Client: How does the starting minibinder sit on its target, a DUF2513 domain-containing protein from Bacillota?

The target sequence is: MKIIRLNNDCVRDLLLAIEENVGLKEYMSIDSLQLKSYSQDDLQYTALKLEEAGYINAKVSKYLDGSMDIYIFSLTWNGHKFLDNIRDNNVWSKTKGIVSKFASVSLDVLEKVAAQVITNMISQQIGQ

The starting binder is: DEAIEVFRGFSAEDLRELFKEMIAKAFSDEEIEAMFEEFVKNNGGSLSDEDIKEFFISLFKKYEEKKEEEEQ

Structure prediction before any mutation:
Amino acid sequence: MKIIRLNNDCVRDLLLAIEENVGLKEYMSIDSLQLKSYSQDDLQYTALKLEEAGYINAKVSKYLDGSMDIYIFSLTWNGHKFLDNIRDNNVWSKTKGIVSKFASVSLDVLEKVAAQVITNMISQQIGQ
Amino acid sequence: DEAIEVFRGFSAEDLRELFKEMIAKAFSDEEIEAMFEEFVKNNGGSLSDEDIKEFFISLFKKYEEKKEEEEQ
């Protein structure tokens, strides 16, 4: 039995791929995004959690053999805001350093850590 | 220490959510209860939101110490 947990780099890479590849009034299969660094289980789990959290619009088709297809339509407004916080490599590196101290964190927590990292970086710059 | 500064920006509820799995894996319910009771006594029996945050941060520090000992 495999234990599936949120892969934080998969979260960021999937959001970036959706922004880059899914045009207005279009949709793509998650497999068409060509994220070969991640297992299908990681990609599908990540997309399901992003949709559940309200960061992307997606549809799931489940089949009798237990497989599923996921079709991605867009980033939501909250998805864009989340991605904007984590796309910066300095913010992302610091965010990962913090959340890696735990086995797994929810997307809500990941977003809150990233937002707080940004706030602290701004405070340091102002204090100079 | 950078992580501690980030944690100080969270509410007590957000820290509870962040730390709950770490705490459950690292400490038994009995250990958590004992640490909490000691913390309450050291704070004069009254707990503000800030006190609760400091309790969770103290648990994180103990977790880090335990992890470092195991990796030696």
């Amino acid at each position: 039995m495999k234990i599936i947990r949120l892969n934080n780099d998969c979260v960021r890479d999937l959001l970036l791929a959706i922004e880059e590849n899914v045009g207005l009034k279009e949709y793509m299969s998650i497999d068409s995004l060509q994220l070969k660094s991640y297992s299908q289980d990681d990609l599908q789990y990540t997309a399901l959690k992003l949709e559940e959290a309200g960061y992307i619009n997606a549809k799931v088709s489940k089949y009798l053999d237990g497989s599923m297809d996921i079709y991605i339509f867009s980033l939501t407004w909250n998805g864009h805001k989340f991605l904007d916080n984590i796309r910066d490599n300095n913010v992302w590196s610091k965010t990962k350093g913090i959340v890696s101290k735990f086995a797994s964190v929810s997307l809500d927590v990941l977003e809150k850590v990233a937002a707080q990292v940004i706030t602290n970086m701004i405070s340091q710059q102002i204090g100079q | 220490d950078e992580a501690i500064e980030v944690f100080r920006g969270f509410s007590a509820e957000d820290l509870r959510e962040l730390f709950k799995e770490m705490i459950a894996k690292a400490f038994s319910d009995e250990e958590i209860e004992a640490m909490f009771e000691e913390f309450v006594k050291n704070n004069g029996g009254s707990l503000s939101d800030e006190d609760i945050k400091e309790f969770f941060i103290s648990l994180f520090k103990k977790y880090e110490e335990k992890k470092e000992e195991e990796e030696q």

Consultant: Every structure and binding verdict here comes from computation, with nothing measured. The binder lies against a helix, a loop and a second helix of the target. Binder residues Phe7, Leu18, Phe19, Met22 and Phe60 surround the target's loop residue Phe102. Binder Val6 rests against target Ile98 and Gln116, and binder Phe10 against Lys112, Val113 and Gln116. The binder's Glu2, Asp14 and Glu64 form salt bridges with target Lys94, Lys112 and Lys101, respectively.

Each step mutates the template, meaning the best design so far.

Client: Does E64K make the association less stable?

Consultant: Yes, it is predicted to be less stable. Glu64, in the binder's fourth helix, pairs with target Lys101, and the variant has no reliable pose. Two lysines probably repel where opposite charges attracted.

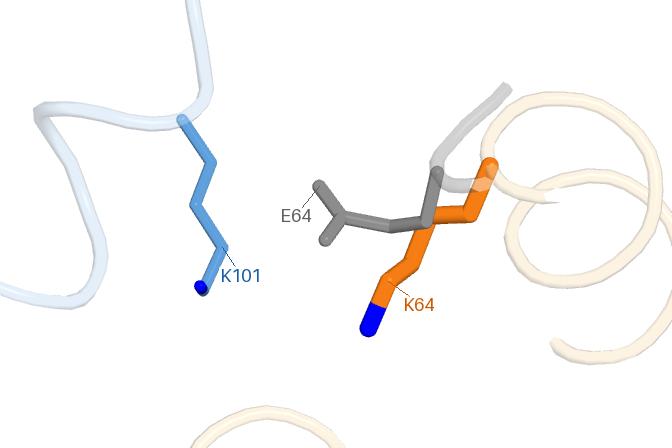
E64K beside target Lys101, with the old side chain gray, the new one orange and target residues blue. Only one of the repeated predictions is pictured each time, with dashes for its possible hydrogen bonds; some don't hold up in repeat predictions, and the text doesn't count them.

Client: Which way does A3D move binding?

Consultant: Downward: predicted binding deteriorates. Ala3, in the binder's first helix, nestles against target Lys101, and with aspartate the placement becomes uncertain. Despite that nearby positive charge, the spot may be too enclosed for a carboxylate, which prefers water.

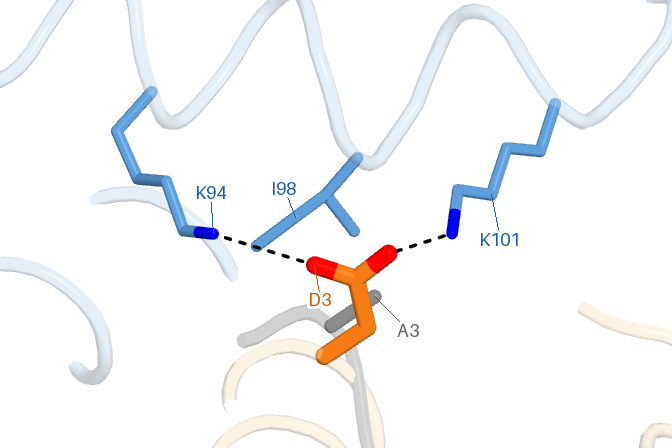
A3D with target Lys94, Ile98 and Lys101.

Client: Do F10Y and E64R reduce the binder's hold?

Consultant: Yes, the predicted hold is greatly reduced, and no dependable pose emerges. Tyrosine adds a hydroxyl to the binder loop's ring beside target Val113, while arginine puts a positive charge opposite target Lys101. Either could be responsible.

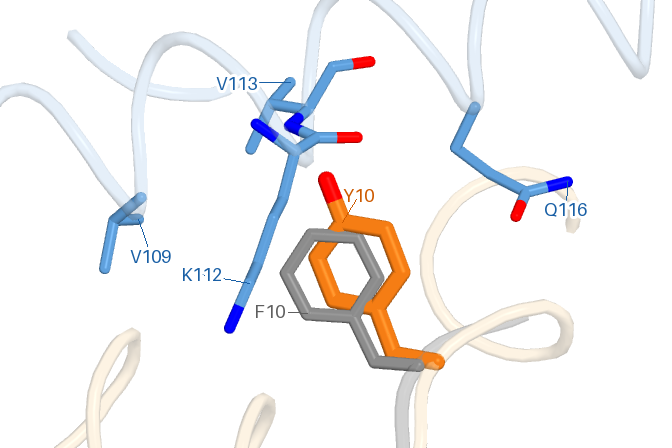
F10Y with target Val109, Lys112, Val113 and Gln116.

Client: Rate F7Y, F10V, L18I and F60V together: helpful, harmful or neutral?

Consultant: Very harmful, by prediction. Binder Phe7, Leu18 and Phe60 all meet target Phe102, and Phe10 covers target Val113. Removing two rings and reshaping the other side chains plausibly spoils the hydrophobic fit, though the variant's position is too uncertain to tell.

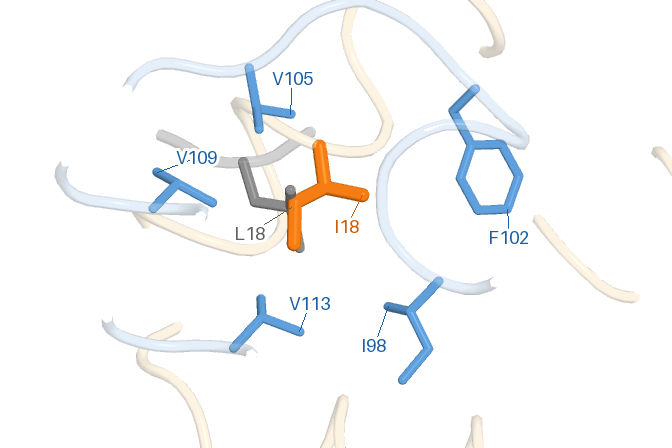
L18I with target Ile98, Phe102, Val105, Val109 and Val113.

Client: Do E2M, D14S, L18Q and K25R make a better binder?

Consultant: No, a much worse one is predicted, with no trustworthy pose. The first two mutations remove the charges paired with target Lys94 and Lys112. Binder Gln18 brings a polar amide to where leucine met target Phe102 and Val109, while Lys25 had no lasting contact. Their effects can't be separated.

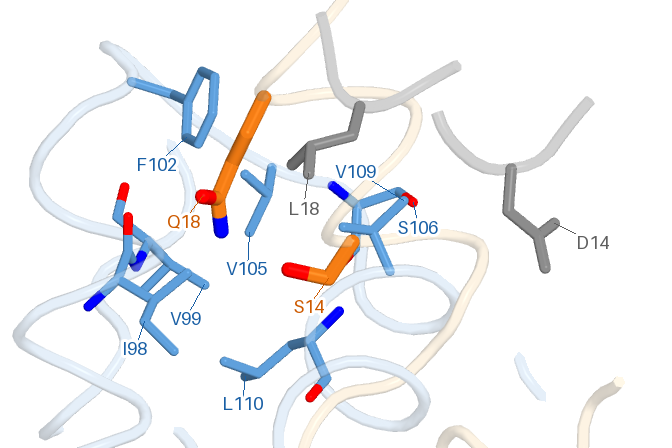
L18Q and D14S, overlaid on the earlier pose, with target Ile98, Val99, Phe102, Val105, Ser106, Val109 and Leu110.

Client: Is binding enhanced by L18V with F60I?

Consultant: No, predicted binding is essentially unaltered. Binder Val18 only grazes target Val109, Ile60 only grazes target Phe102, and Phe19 loses that ring. New contacts may compensate: binder Asp1 pairs with target Lys101, Ala3 reaches Ile98, and Glu21 hydrogen-bonds to Ser106.

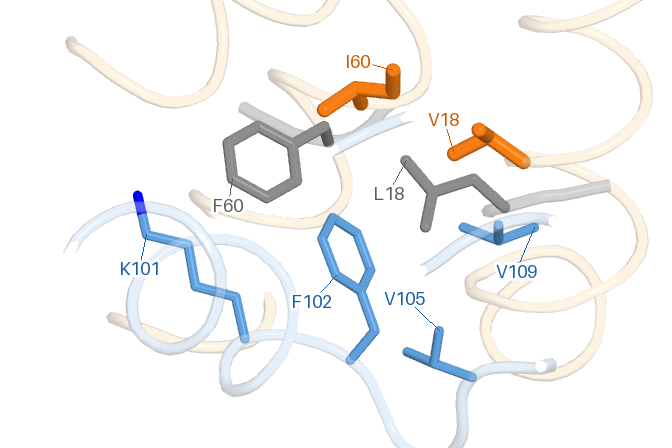
L18V and F60I with target Lys101, Phe102, Val105 and Val109.

Client: Do V6Y, G9R, F10W and D14N destabilize the association?

Consultant: Yes, it is expected to be far less stable, and the binder can't be placed reliably. Binder positions 6, 9 and 10 all lie by target Gln116, so enlarging them together may crowd that helix. Asn14 also gives up the charge paired with target Lys112. No single mutation can be blamed.

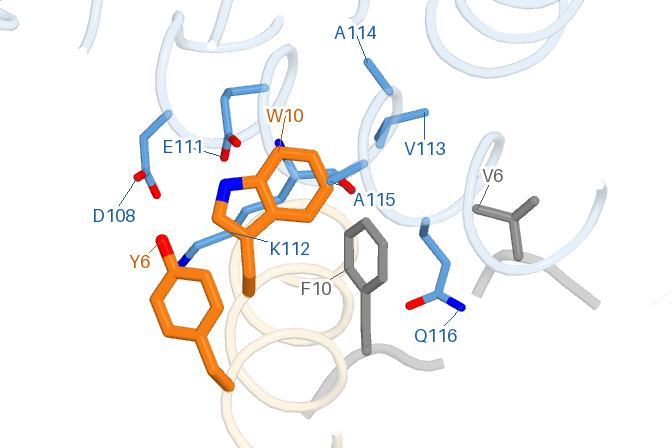
V6Y and F10W, overlaid on the earlier pose, with target Asp108, Glu111, Lys112, Val113, Ala114, Ala115 and Gln116.

Client: In which direction do E17I and M22H shift binding?

Consultant: Neither, in the prediction. In the binder's second helix, Ile17 loses glutamate's faint contact with target Val109. His22 keeps target Phe102, adds Val105 and hydrogen-bonds to the Ser104 backbone. Binder Ala3, Glu21 and Ile23 also gain contacts while Phe19 loses Phe102, all for no net benefit.

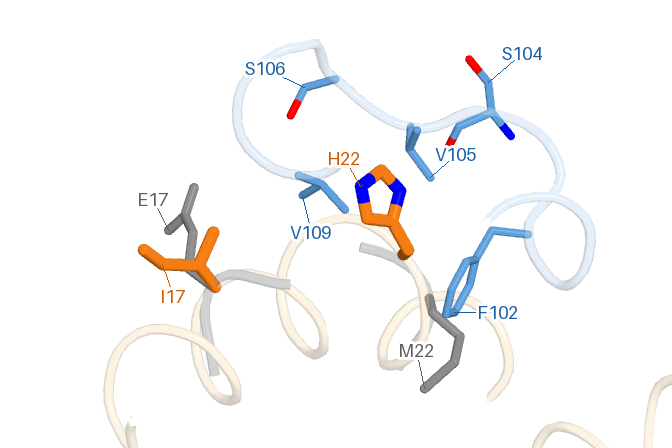
M22H and E17I, with the old binder overlaid on the new pose, near target Phe102, Ser104, Val105, Ser106 and Val109.

Client: Do F10M, L18V, E68A and E71A loosen the hold?

Consultant: No, the modelled hold is about the same. Binder Met10 keeps target Lys112 and Gln116 but loses Val113, while Val18 retains leucine's partners. Positions 68 and 71 make no lasting contact. Binder Val6 gains target Val117, and Tyr63 hydrogen-bonds to the target's Lys101 backbone, perhaps offsetting the loss.

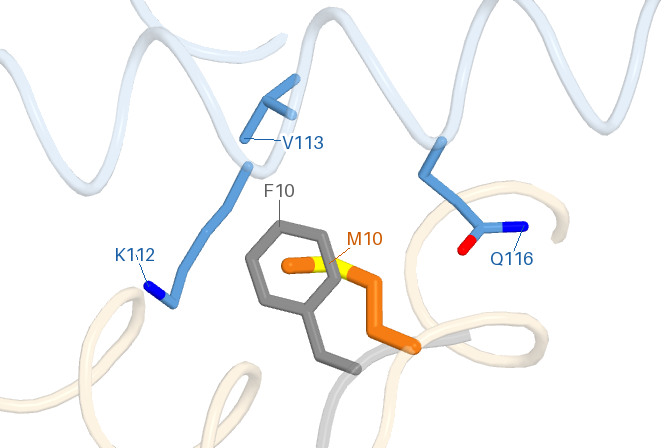
F10M with target Lys112, Val113 and Gln116.

Client: How do you rate L18A with K25E?

Consultant: It is predicted to help, and this becomes the template. Binder Ala18 keeps target Val109 but leaves Phe102, and position 25 has no lasting contact either way. Binder Ala3 gains target Ile98, and Tyr63 bonds to the Lys101 backbone. A smaller side chain may let the binder settle differently, or the added negative charge may suit this lysine-rich site.

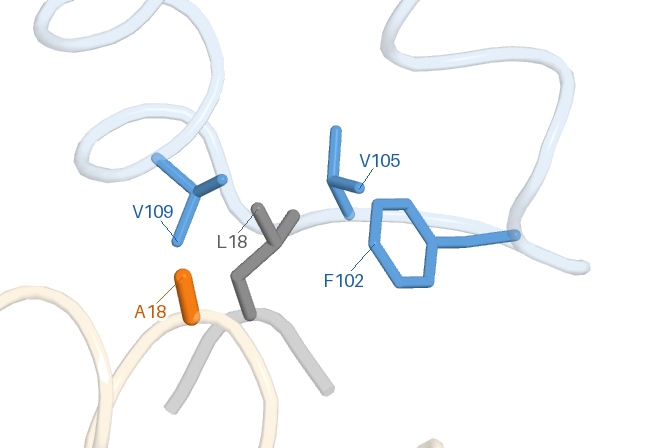
L18A with target Phe102, Val105 and Val109.

Client: Does E71A make it a better binder?

Consultant: No, it is predicted to be no different, so the template stays. This position, near the binder's C-terminus, is away from the target with either side chain.

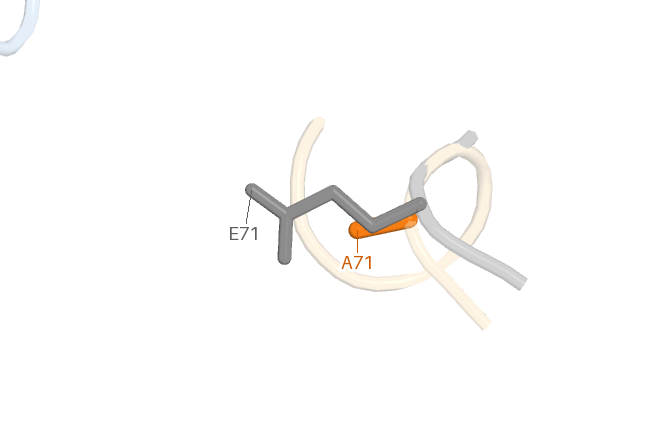
E71A, with no target residue close enough to draw.

Client: Does F10M alone enhance binding?

Consultant: No, predicted binding is diminished. Binder Met10 keeps target Val113 and Gln116 but loses Lys112. A flexible chain probably covers this patch less well than a flat ring. In the earlier neutral combination, other mutations or the different template may have masked that cost.

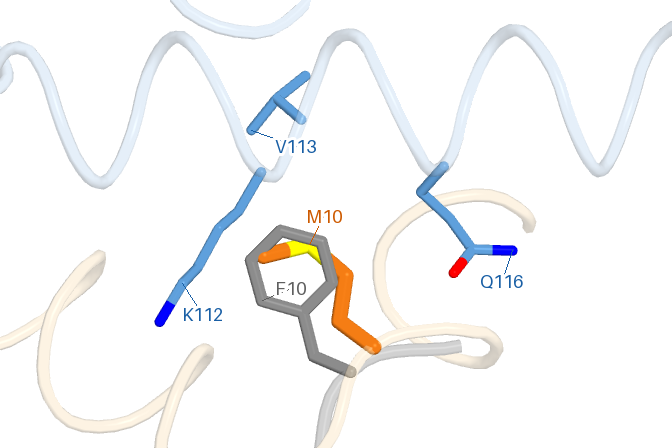
F10M with target Lys112, Val113 and Gln116.

Client: Is the association less stable with A3E, V6D, F19H and E64W?

Consultant: Yes, far less stable as computed, without a credible pose. Binder positions 3 and 6 become charged beside the target's hydrophobic Ile98, His19 adds polarity by target Phe102, and Trp64 can't form the salt bridge to Lys101. Any of these could contribute.

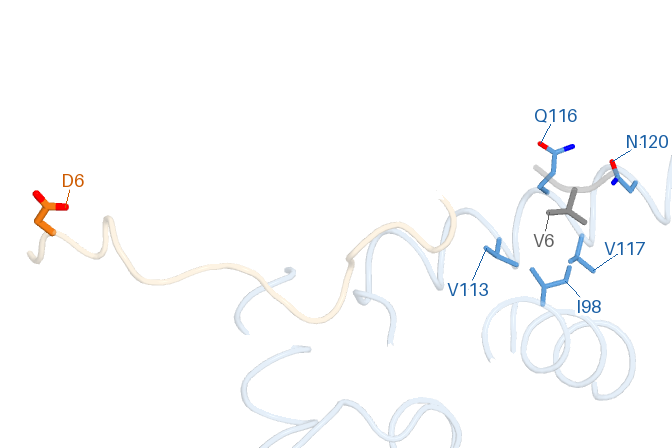
V6D, overlaid on the earlier pose, with target Ile98, Val113, Gln116, Val117 and Asn120.

Client: Where do A3R, F7L, Y63R and E64Q take binding?

Consultant: Sharply downward in the prediction, leaving the pose unresolved. Binder Ala3, Tyr63 and Glu64 all contact target Lys101, so adding two arginines and removing an acid probably makes that neighborhood repulsive. Leu7 also removes a ring from beside target Ile98 and Phe102.

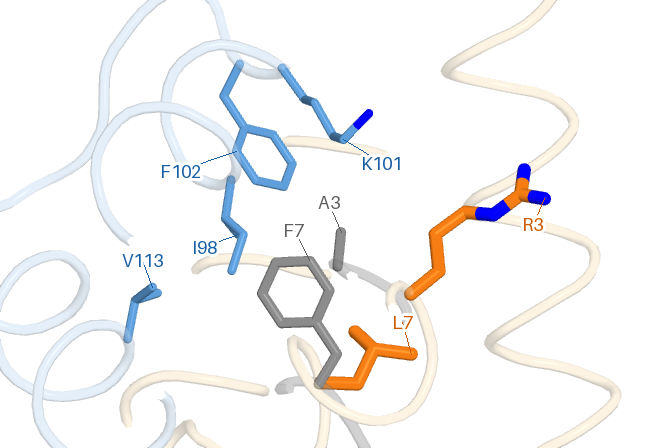
F7L and A3R, overlaid on the earlier pose, with target Ile98, Lys101, Phe102 and Val113.

Client: Does F19M weaken the hold?

Consultant: No, the predicted hold becomes firmer, and the mutation joins the template. Binder Met19 only brushes target Phe102, where phenylalanine sat against it. However, binder Glu21 now hydrogen-bonds to the side chain and backbone of target Ser106, and Met22 reaches Val105. Less bulk may let the second helix fit the target loop better.

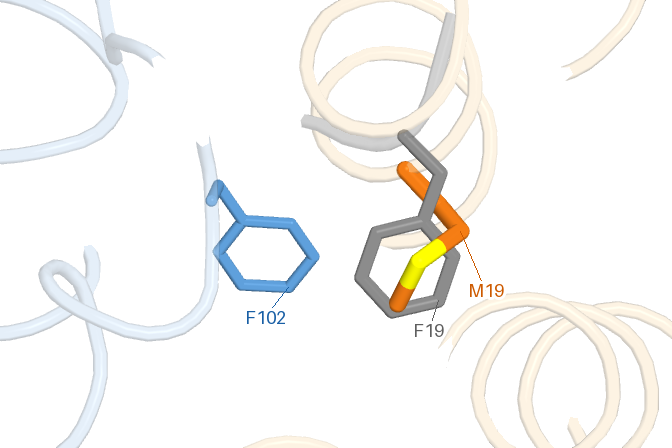
F19M with target Phe102.

Client: Does A18N help, hurt or do neither?

Consultant: It is predicted to hurt badly. Binder Ala18 now only skims target Val109, whereas asparagine presses against it. That extra contact probably buries a polar amide against a side chain that offers no hydrogen bonds.

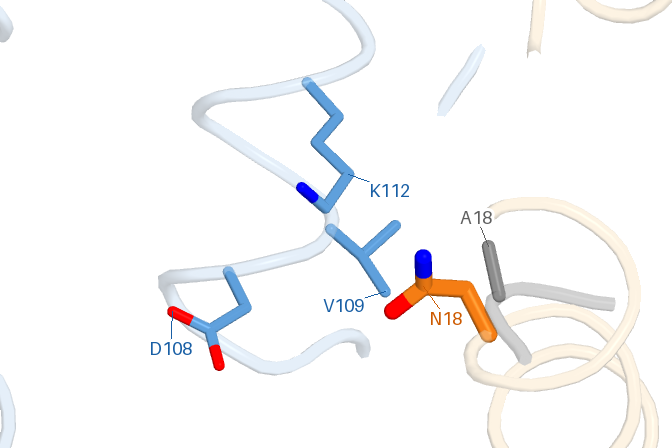
A18N with target Asp108, Val109 and Lys112.

Client: Do E13K, D14N, N42Q and E71A give a better binder?

Consultant: Yes, by prediction they do, and all four enter the template. Binder Asn14 still lies against target Lys112 but loses the salt bridge. The other positions have no lasting target contact before or after, and E71A was neutral alone earlier. The contacts don't explain this gain.

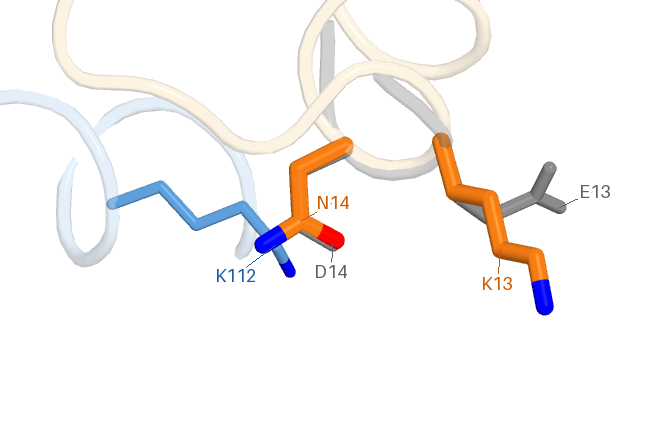
D14N and E13K with target Lys112.

Client: Is binding enhanced by F60Y?

Consultant: No, predicted binding is greatly diminished. Binder Tyr60 keeps target Phe102 but loses Lys101. Binder Glu64 also loses its salt bridge to Lys101, and Glu25 loses a contact it had acquired with target Ala103. The added hydroxyl may not fit here, displacing neighboring contacts.

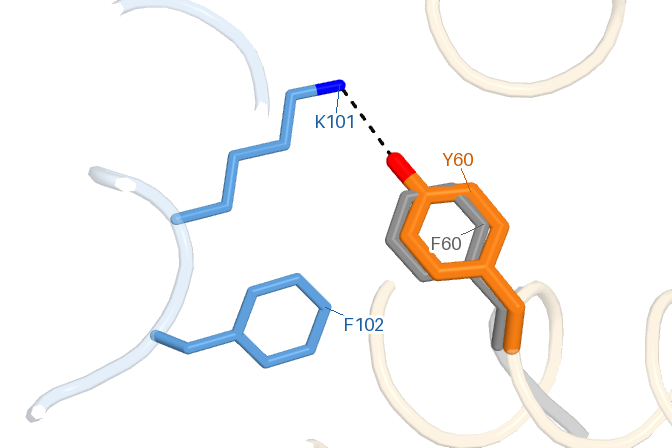
F60Y with target Lys101 and Phe102.

Client: Which design comes out best overall?

Consultant: The one carrying E13K, D14N, L18A, F19M, K25E, N42Q and E71A. It is predicted to bind far better than the start, with a confidently modelled interface.

Its sequence is: DEAIEVFRGFSAKNLREAMKEMIAEAFSDEEIEAMFEEFVKQNGGSLSDEDIKEFFISLFKKYEEKKEEEAQ

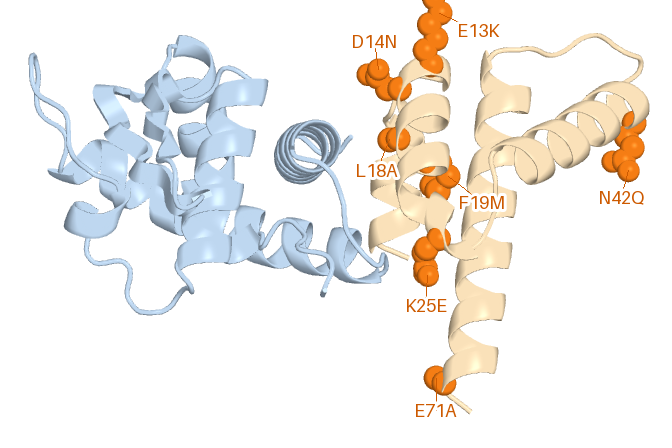
The final complex, with the target pale blue, the binder pale orange and side chains that differ from the start as orange spheres.

Client: What does this target want from a binder?

Consultant: The predictions favor a hydrophobic cradle for target Phe102, formed by binder Phe7, Met22, Ile23, Phe60 and Tyr63. They favor small nonpolar Ala3 and Val6 against target Ile98, and phenylalanine at binder position 10 across target Lys112, Val113 and Gln116. Beside that core, less bulk can do better: methionine at 19 and, with less direct evidence, alanine at 18.

At the rim, they favor an acid at binder position 64 for target Lys101. The best design also pairs binder Glu2 with target Lys94 and hydrogen-bonds Glu21 to Ser106, while the salt bridge to Lys112 appears dispensable.

They disfavor a positive charge at binder position 64, aspartate at 3, a polar amide at 18 and tyrosine at 60. Changing several core positions at once usually lowers predicted binding steeply.